# Mutations in a nanobody directed at zinc D-Ala-D-Ala carboxypeptidase

Target, zinc D-Ala-D-Ala carboxypeptidase from Bacteroidales (possibly a single domain): MTPNFPLAELLRSPTAQFHSVSNLPGMDELNALMDLAVYLLQPLRNAAGCPVTVTSGYRSPQLNKIVNGAKNSQHMKGQAADCTAPCGADRLLDILQSLNIPFDQAILYRKRNFLHLSYNPSNNRRQIIIKK

Starting nanobody, numbered sequentially like the target: QVQLVESGGGLVQAGGSLRLSCAASESISNAYFIGWFRQAPGPEREFVATIVVLLDLVYYRNSVKGRFTISRDNAKNTVYLQMNNMKPEDTAVYYCAASSGFGRIKAEGFDYWGQGTQVTVSS

Predicted structure:
Amino acid sequence: MTPNFPLAELLRSPTAQFHSVSNLPGMDELNALMDLAVYLLQPLRNAAGCPVTVTSGYRSPQLNKIVNGAKNSQHMKGQAADCTAPCGADRLLDILQSLNIPFDQAILYRKRNFLHLSYNPSNNRRQIIIKK
Amino acid sequence: QVQLVESGGGLVQAGGSLRLSCAASESISNAYFIGWFRQAPGPEREFVATIVVLLDLVYYRNSVKGRFTISRDNAKNTVYLQMNNMKPEDTAVYYCAASSGFGRIKAEGFDYWGQGTQVTVSS
């Protein structure tokens, strides 16, 4: 159960709303979003003890093009979420590492203060990338 | 506890149609997922169709897309599976299933199960 990450938050996109484009996943992407929420996002939120906000979750291919996302973006697979928190993205990364929470990729964007997180049950690389 | 009761199973000729019903003892508007699985002889219940209740989205197993339609009637607490152009491979025990929480669309992600109804498609 993921009380802090309802499906609606993982699909929410003001950009999709503004451009009147659909942001609804297929079944594979929906299942991937559930894995992401259950095994990564909710455990991280519980450990952080503060709200963790998903600013970008699932992106349909059309939405991904509008936001100039990468062609192979894990957001299009339902595998990724960009997150912010009052405690800071660097604190979220520290918690993620210290508690052995599974993840594929964690990208810390320091100036923008958000953490890109992905979960892929067939290939969780635990890759960490730090960007300015 | 939610009780789920399937009906409408039986014998049908290939190419024929059958409509399954699933009556729920409590409101299906409170479920997160509600839908149908099936089990042929073998180890696994396979996904057939589901409704994501809050989003009013429907998903189908690829092999039944275009032939099967899932629907619901909230006033009757009933979910339906209309099965058209049936094939011998559709022969199975069909189960109604529901989940009260966010989880995978797989058998282990569903909390409540009916007892099943046999569907047999003859040549």

All structures and binding effects described here are computed predictions, not measurements.

Trial 1. With isoleucine 105 changed to phenylalanine, the binder is predicted to hold the target less firmly. In CDR3, Ile105 rests against the target's helical Met27 and Leu30, and its backbone hydrogen-bonds to target Asn31. The variant has no reliable pose, so a poor fit of the larger ring is only a conjecture. The starting sequence remains the working design.

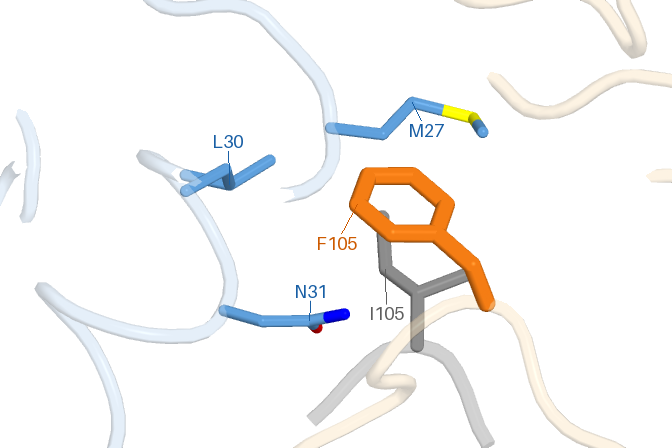
Isoleucine 105 to phenylalanine beside target Met27, Leu30 and Asn31, with the old side chain gray, the new one orange and target residues blue. Throughout, dashed lines are the polar contacts of just the one model drawn; the text counts only contacts that most of the models share.

Trial 2. With tyrosine 32 to phenylalanine in place in CDR1, predicted binding is weaker than for the working design. Tyr32 only grazes target Leu7, and the variant cannot be placed with confidence. So marginal a contact does not explain why removing the hydroxyl matters. Tyr32 stays.

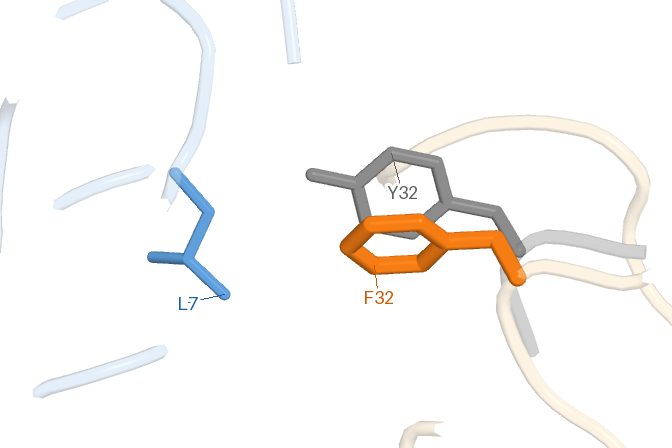
Tyrosine 32 to phenylalanine near target Leu7.

Trial 3. Tyrosine 59 to lysine, together with isoleucine 105 to glutamine, signals a large loss of predicted affinity. Tyr59, in CDR2, hydrogen-bonds to the backbone of target Pro25 and lies against Gly26, Met27 and Leu30, where a target loop enters a helix. Both mutations bring flexible polar side chains to a largely nonpolar patch, a plausible reason why no dependable pose emerges. Neither is kept.

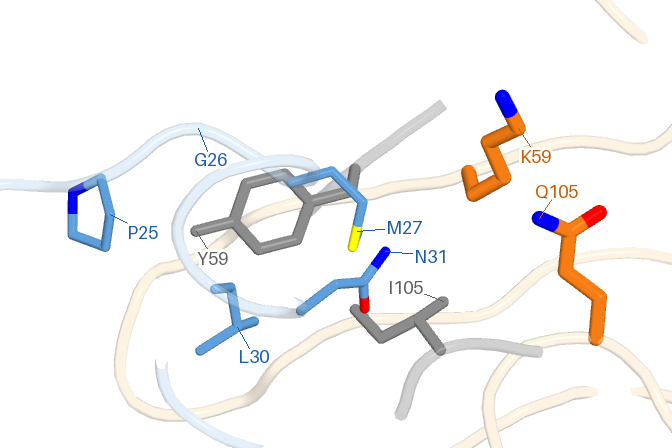
Tyrosine 59 to lysine and isoleucine 105 to glutamine, with target Pro25, Gly26, Met27, Leu30 and Asn31.

Trial 4. The variant combining phenylalanine 33 to methionine, tyrosine 59 to isoleucine and isoleucine 105 to valine is, as modelled, a far weaker binder. The mutations remove the CDR1 ring that contacts target Met34, eliminate the hydroxyl of Tyr59 and shorten the side chain facing target Met27 and Leu30. Preserving hydrophobic character alone seems insufficient, though the pose is uncertain and no single mutation can be blamed. All are dropped.

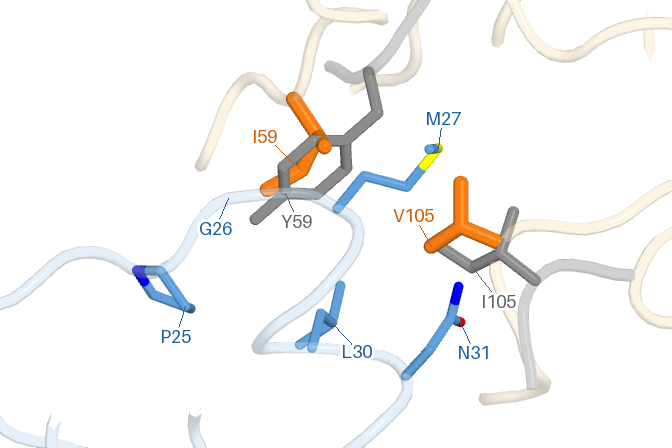
Tyrosine 59 to isoleucine and isoleucine 105 to valine, with target Pro25, Gly26, Met27, Leu30 and Asn31.

Trial 5. With leucine 54 to glutamate, arginine 104 to tyrosine and isoleucine 105 to phenylalanine, the binder is predicted to grip the target more firmly. Leu54, in CDR2, has no lasting contact, whereas Glu54 lies against target Pro6 and Leu7 and hydrogen-bonds to the backbone of Leu7 and Ala8. A carboxylate suits such a site, since the first turn of a helix offers unpaired amide groups.

Tyr104 replaces the arginine's salt bridge to target Asp35 with a hydrogen bond and adds packing on Met34. Phe105 keeps the isoleucine's contacts and also leans on target Asn31. Elsewhere, binder Leu55 gains target Ala8, while binder Phe102 leaves target Leu7 and Leu10. The gain belongs to the combination, which becomes the working design even though Phe105 alone was unfavorable.

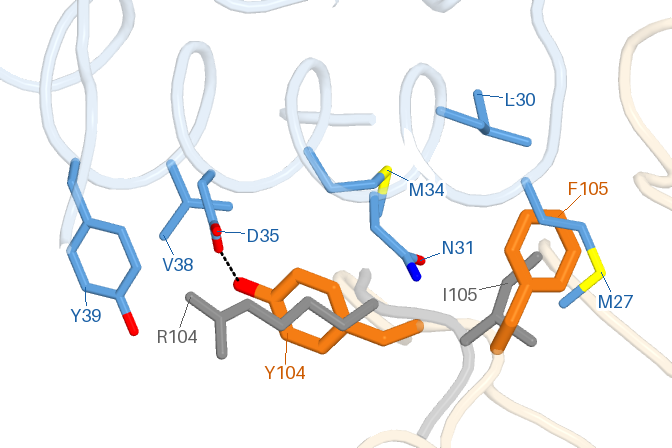
Arginine 104 to tyrosine and isoleucine 105 to phenylalanine, with target Met27, Leu30, Asn31, Met34 and Asp35.

Trial 6. With valine 52 to tyrosine, phenylalanine 102 to tryptophan and glycine 103 to isoleucine in place, predicted binding is much weaker. Beforehand, CDR2 Val52 brushes target Leu7 and Leu30, Gly103 brushes target Met34, and Phe102 meets the target's first residues and Val38. Every replacement is bulkier, so crowding is plausible, but there is no trustworthy pose to confirm it. The working design is unchanged.

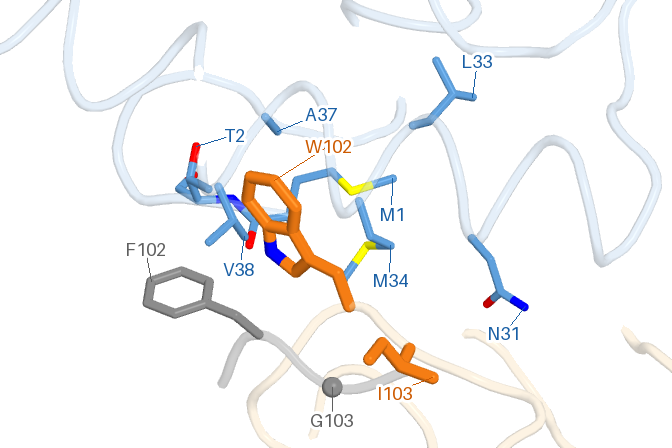
Phenylalanine 102 to tryptophan and glycine 103 to isoleucine, overlaid on the earlier pose near target Met1, Thr2, Met34 and Val38.

Trial 7. Tyrosine 32 to phenylalanine, now made in the new working design, registers as a gain in predicted affinity. Here Tyr32 skims target Met1, and Phe32 settles against it. A ring without a hydroxyl may suit the nonpolar methionine better. The contrast with trial 2, where the neighbor was target Leu7, suggests that the mutation's value depends on its surroundings. Phe32 is carried forward.

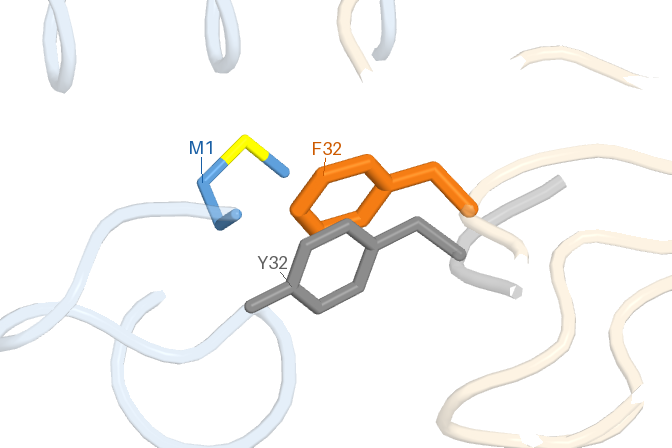
Tyrosine 32 to phenylalanine beside target Met1.

Trial 8. The variant with leucine 55 to phenylalanine, glycine 103 to asparagine and tyrosine 104 to tryptophan appears in the model to bind far more weakly. Leu55, in CDR2, normally covers target Leu7 and Ala8, while Gly103 and Tyr104 face target Asn31 and Met34. All three side chains grow, and the hydroxyl available to target Asp35 disappears. Either effect could matter, but the complex is too uncertain to tell. None is retained.

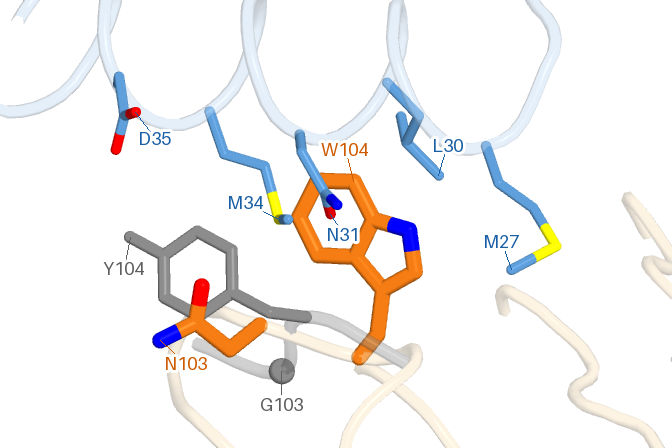
Tyrosine 104 to tryptophan and glycine 103 to asparagine, overlaid on the earlier pose near target Asn31, Met34 and Asp35.

Trial 9. With tyrosine 59 changed to arginine, the binder is expected to hold the target much less firmly. Arginine can donate hydrogen bonds, but its flexible, charged side chain is probably a poor substitute for a ring lying across target Gly26, Met27 and Leu30. No convincing pose is found, and Tyr59 stays.

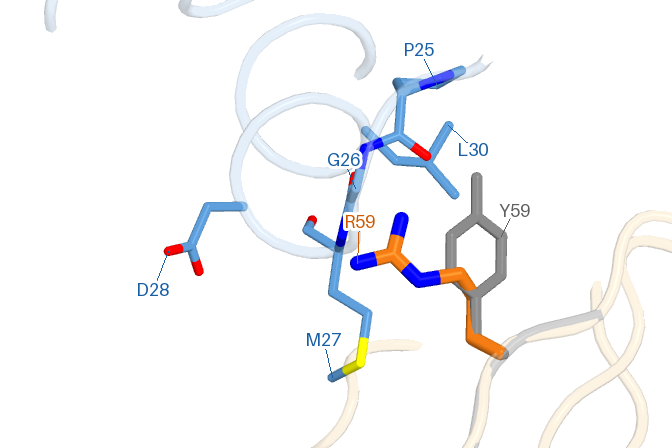
Tyrosine 59 to arginine, overlaid on the earlier pose near target Pro25, Gly26, Met27, Asp28 and Leu30.

Trial 10. With leucine 55 to isoleucine in place, predicted binding is about the same as for the working design. Ile55 keeps target Leu7 but gives up Ala8, while binder Leu57 picks up target Pro25. These small shifts may cancel, and the position seems to accept either aliphatic isomer. Leu55 is retained.

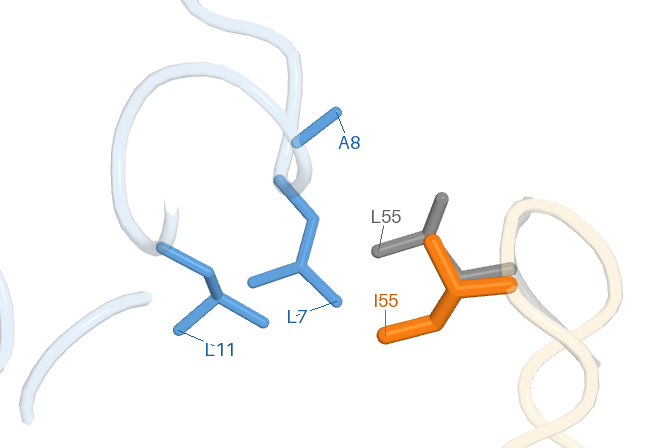
Leucine 55 to isoleucine beside target Leu7, Ala8 and Leu11.

Trial 11. Tyrosine 59 to isoleucine, on its own, points to a large drop in predicted affinity. Ile59 still touches target Met27 and Leu30 but loses Gly26 and the hydrogen bond to Pro25. Binder Glu54 also loses its contacts with target Pro6 and Leu7. New contacts from binder Phe102 to target Met1, and from the Phe105 backbone to target Asn31, do not compensate. Tyrosine, which stays, appears to anchor CDR2 by combining a flat surface with a well-placed donor.

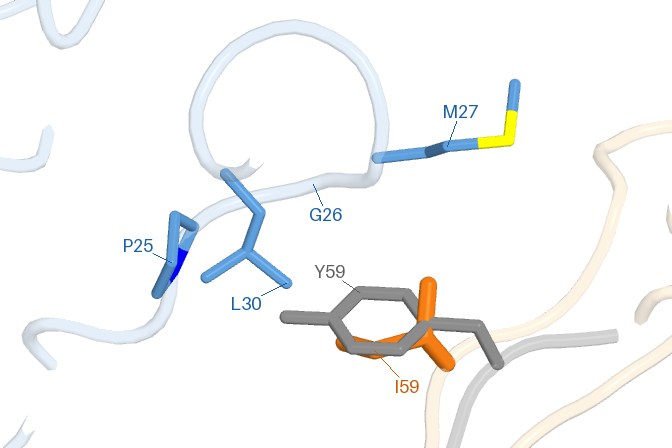
Tyrosine 59 to isoleucine beside target Pro25, Gly26, Met27 and Leu30.

Trial 12. The variant carrying glutamate 54 to valine and phenylalanine 102 to asparagine is modelled as a much weaker binder. Valine's side chain cannot accept hydrogen bonds from the backbone of target Leu7 and Ala8, and asparagine removes the ring now resting on target Val38. With no reliable pose, the two losses cannot be weighed separately. Both mutations are discarded.

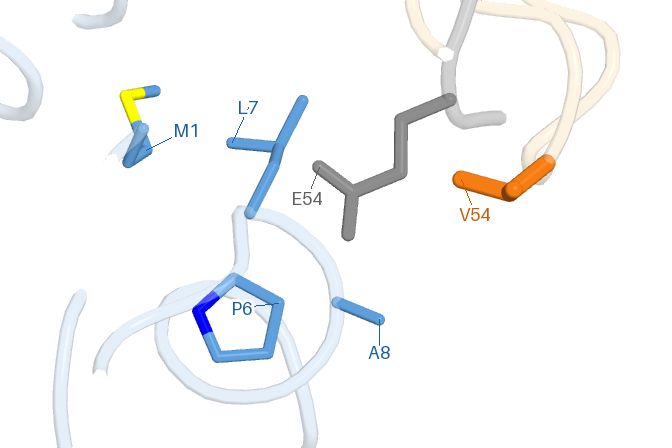
Glutamate 54 to valine near target Met1, Pro6, Leu7 and Ala8.

Trial 13. With phenylalanine 32 changed to leucine, the binder is predicted to hold the target less tightly. Close packing on target Met1 dwindles to a glancing touch. Leucine is also nonpolar, so the ring's reach and broad face probably account for the difference. Phe32 stays.

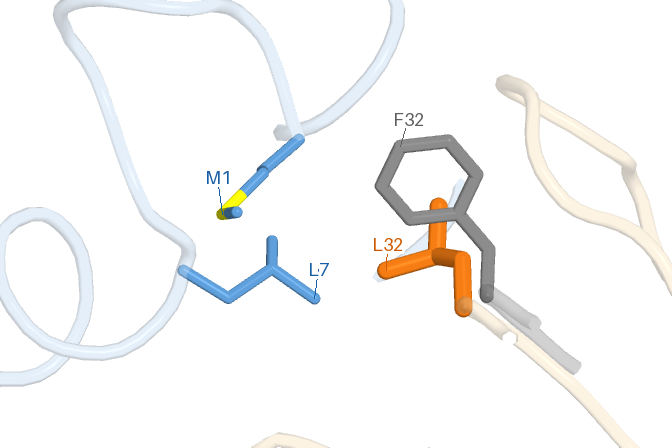
Phenylalanine 32 to leucine near target Met1 and Leu7.

Trial 14. With serine 100 to arginine in place in CDR3, computed binding is stronger than for the working design. Neither residue makes a persistent contact with the target, so the contacts offer no explanation. An indirect effect on the loop's shape is possible. Arg100 joins the working design.

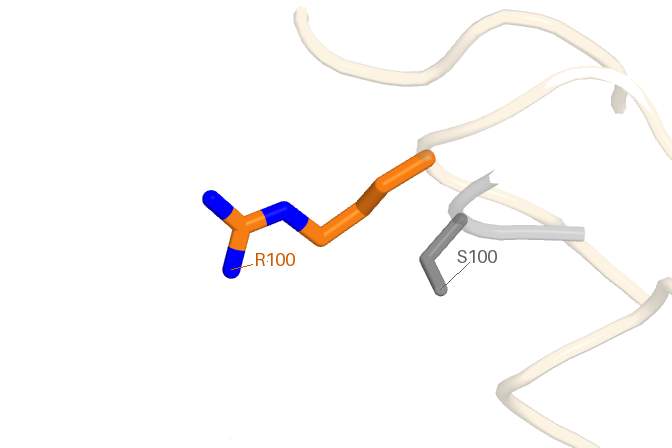
Serine 100 to arginine, with no target residue near enough to be drawn.

Trial 15. Leucine 57 to valine, phenylalanine 102 to tyrosine and aspartate 111 to alanine together indicate a large loss of predicted affinity. In CDR2, Val57 keeps the leucine's contact with target Leu24, and binder Leu55 gains target Leu11. Phe102 now lies on target Leu30, Asn31 and Met34, whereas Tyr102 shifts to Met34 and Val38 and hydrogen-bonds to Asp35. Position 111, in CDR3, has no steady contact either way. The trial cannot apportion the loss, and the set is rejected.

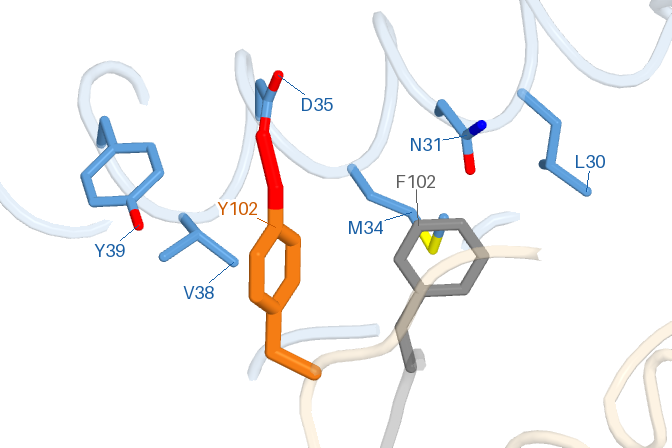
Phenylalanine 102 to tyrosine among target Leu30, Asn31, Met34, Asp35 and Val38.

Trial 16. The variant with only phenylalanine 102 to tyrosine is, in the modelled complex, a weaker binder. Tyr102 again hydrogen-bonds to target Asp35, keeping Met34 but leaving Leu30 and Asn31. In this arrangement the new bond apparently does not repay the lost packing. Phe102 stays.

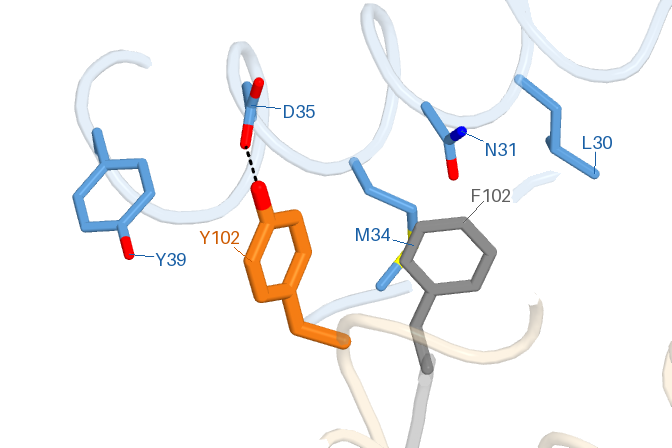
Phenylalanine 102 to tyrosine beside target Leu30, Asn31, Met34 and Asp35.

Trial 17. With leucine 57 to valine alone, the binder is predicted to hold the target far less firmly. Contact with target Leu24 survives and binder Leu55 gains target Leu11, but binder Phe105 loses its packing on target Asn31. The shorter side chain may alter how the binder sits, although these modest changes hardly explain so large an effect. This mutation could account for much of the loss in trial 15. Leu57 is retained.

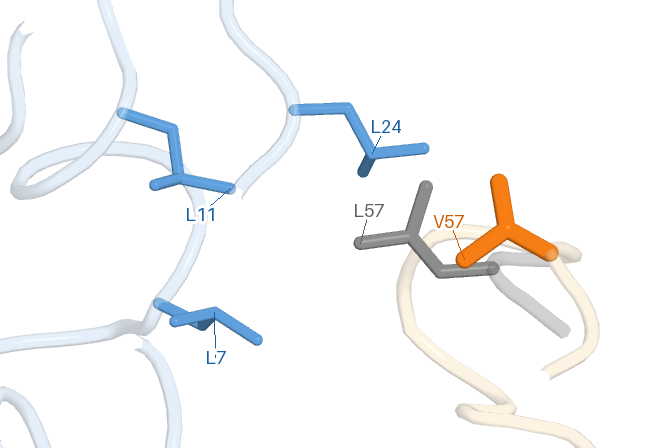
Leucine 57 to valine near target Leu7, Leu11 and Leu24.

Trial 18. With phenylalanine 102 to tyrosine and glycine 103 to alanine in place, predicted binding is stronger than for the working design. Tyr102 now preserves the packing on target Leu30, Asn31 and Met34 and adds hydrogen bonding to both the backbone and side chain of Asn31. Position 103 makes no lasting contact before or after, yet alanine is the only difference from trial 16. It may restrict the loop's flexibility and hold the tyrosine in this orientation. Alanine alone is untested, and both mutations are kept.

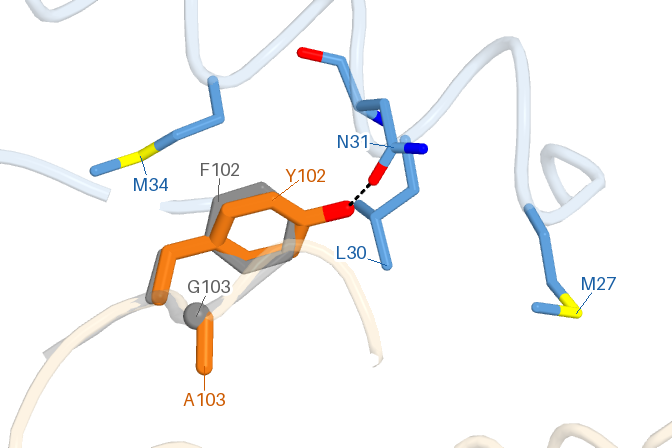
Phenylalanine 102 to tyrosine and glycine 103 to alanine, with target Met27, Leu30, Asn31 and Met34.

The design from trial 18 is the best overall, with a confidently modelled interface and far stronger predicted binding than the start. It carries Phe32, Glu54, Arg100, Tyr102, Ala103, Tyr104 and Phe105.

Final sequence: QVQLVESGGGLVQAGGSLRLSCAASESISNAFFIGWFRQAPGPEREFVATIVVELDLVYYRNSVKGRFTISRDNAKNTVYLQMNNMKPEDTAVYYCAASRGYAYFKAEGFDYWGQGTQVTVSS

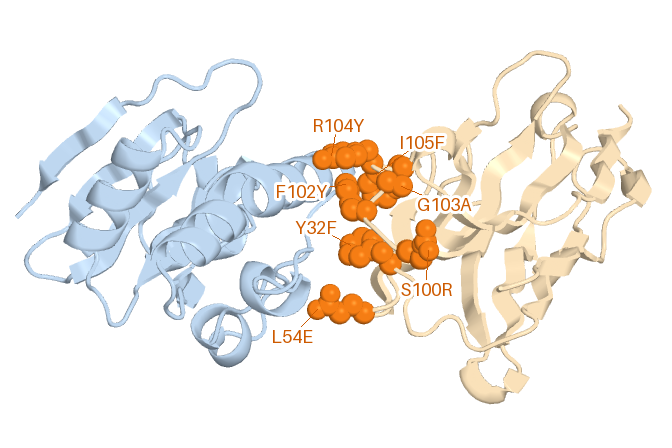
The final complex, with the target pale blue, the binder pale orange and side chains that differ from the start as orange spheres.

The predictions favor aromatic coverage of the target helix bearing Met27, Leu30, Asn31 and Met34, with hydrogen bonds that preserve the packing. Binder Tyr59 has the clearest support, spanning target Met27 and Leu30 while bonding to the Pro25 backbone. In CDR3, Tyr102 engages target Asn31, Tyr104 engages Asp35, and Phe105 covers Met27 and Leu30. Framework Phe47 also rests on target Met27, though it was never varied.

Around this core, the models prefer phenylalanine at binder position 32 against target Met1, leucine or isoleucine at 55 against Leu7, and leucine at 57 against Leu24. Glutamate at 54 suits the exposed backbone near target Ala8, although its benefit was not isolated. Arginine at 100 helps without any steady contact.

The predictions argue against replacing binder Tyr59 with a basic or aliphatic residue, shrinking the side chains at 32 or 57, or enlarging several interface residues at once. They also make context part of the choice: Phe32, Phe105 and Tyr102 each lower predicted binding in one setting, yet all belong to the best design, Tyr102 having helped only alongside Ala103.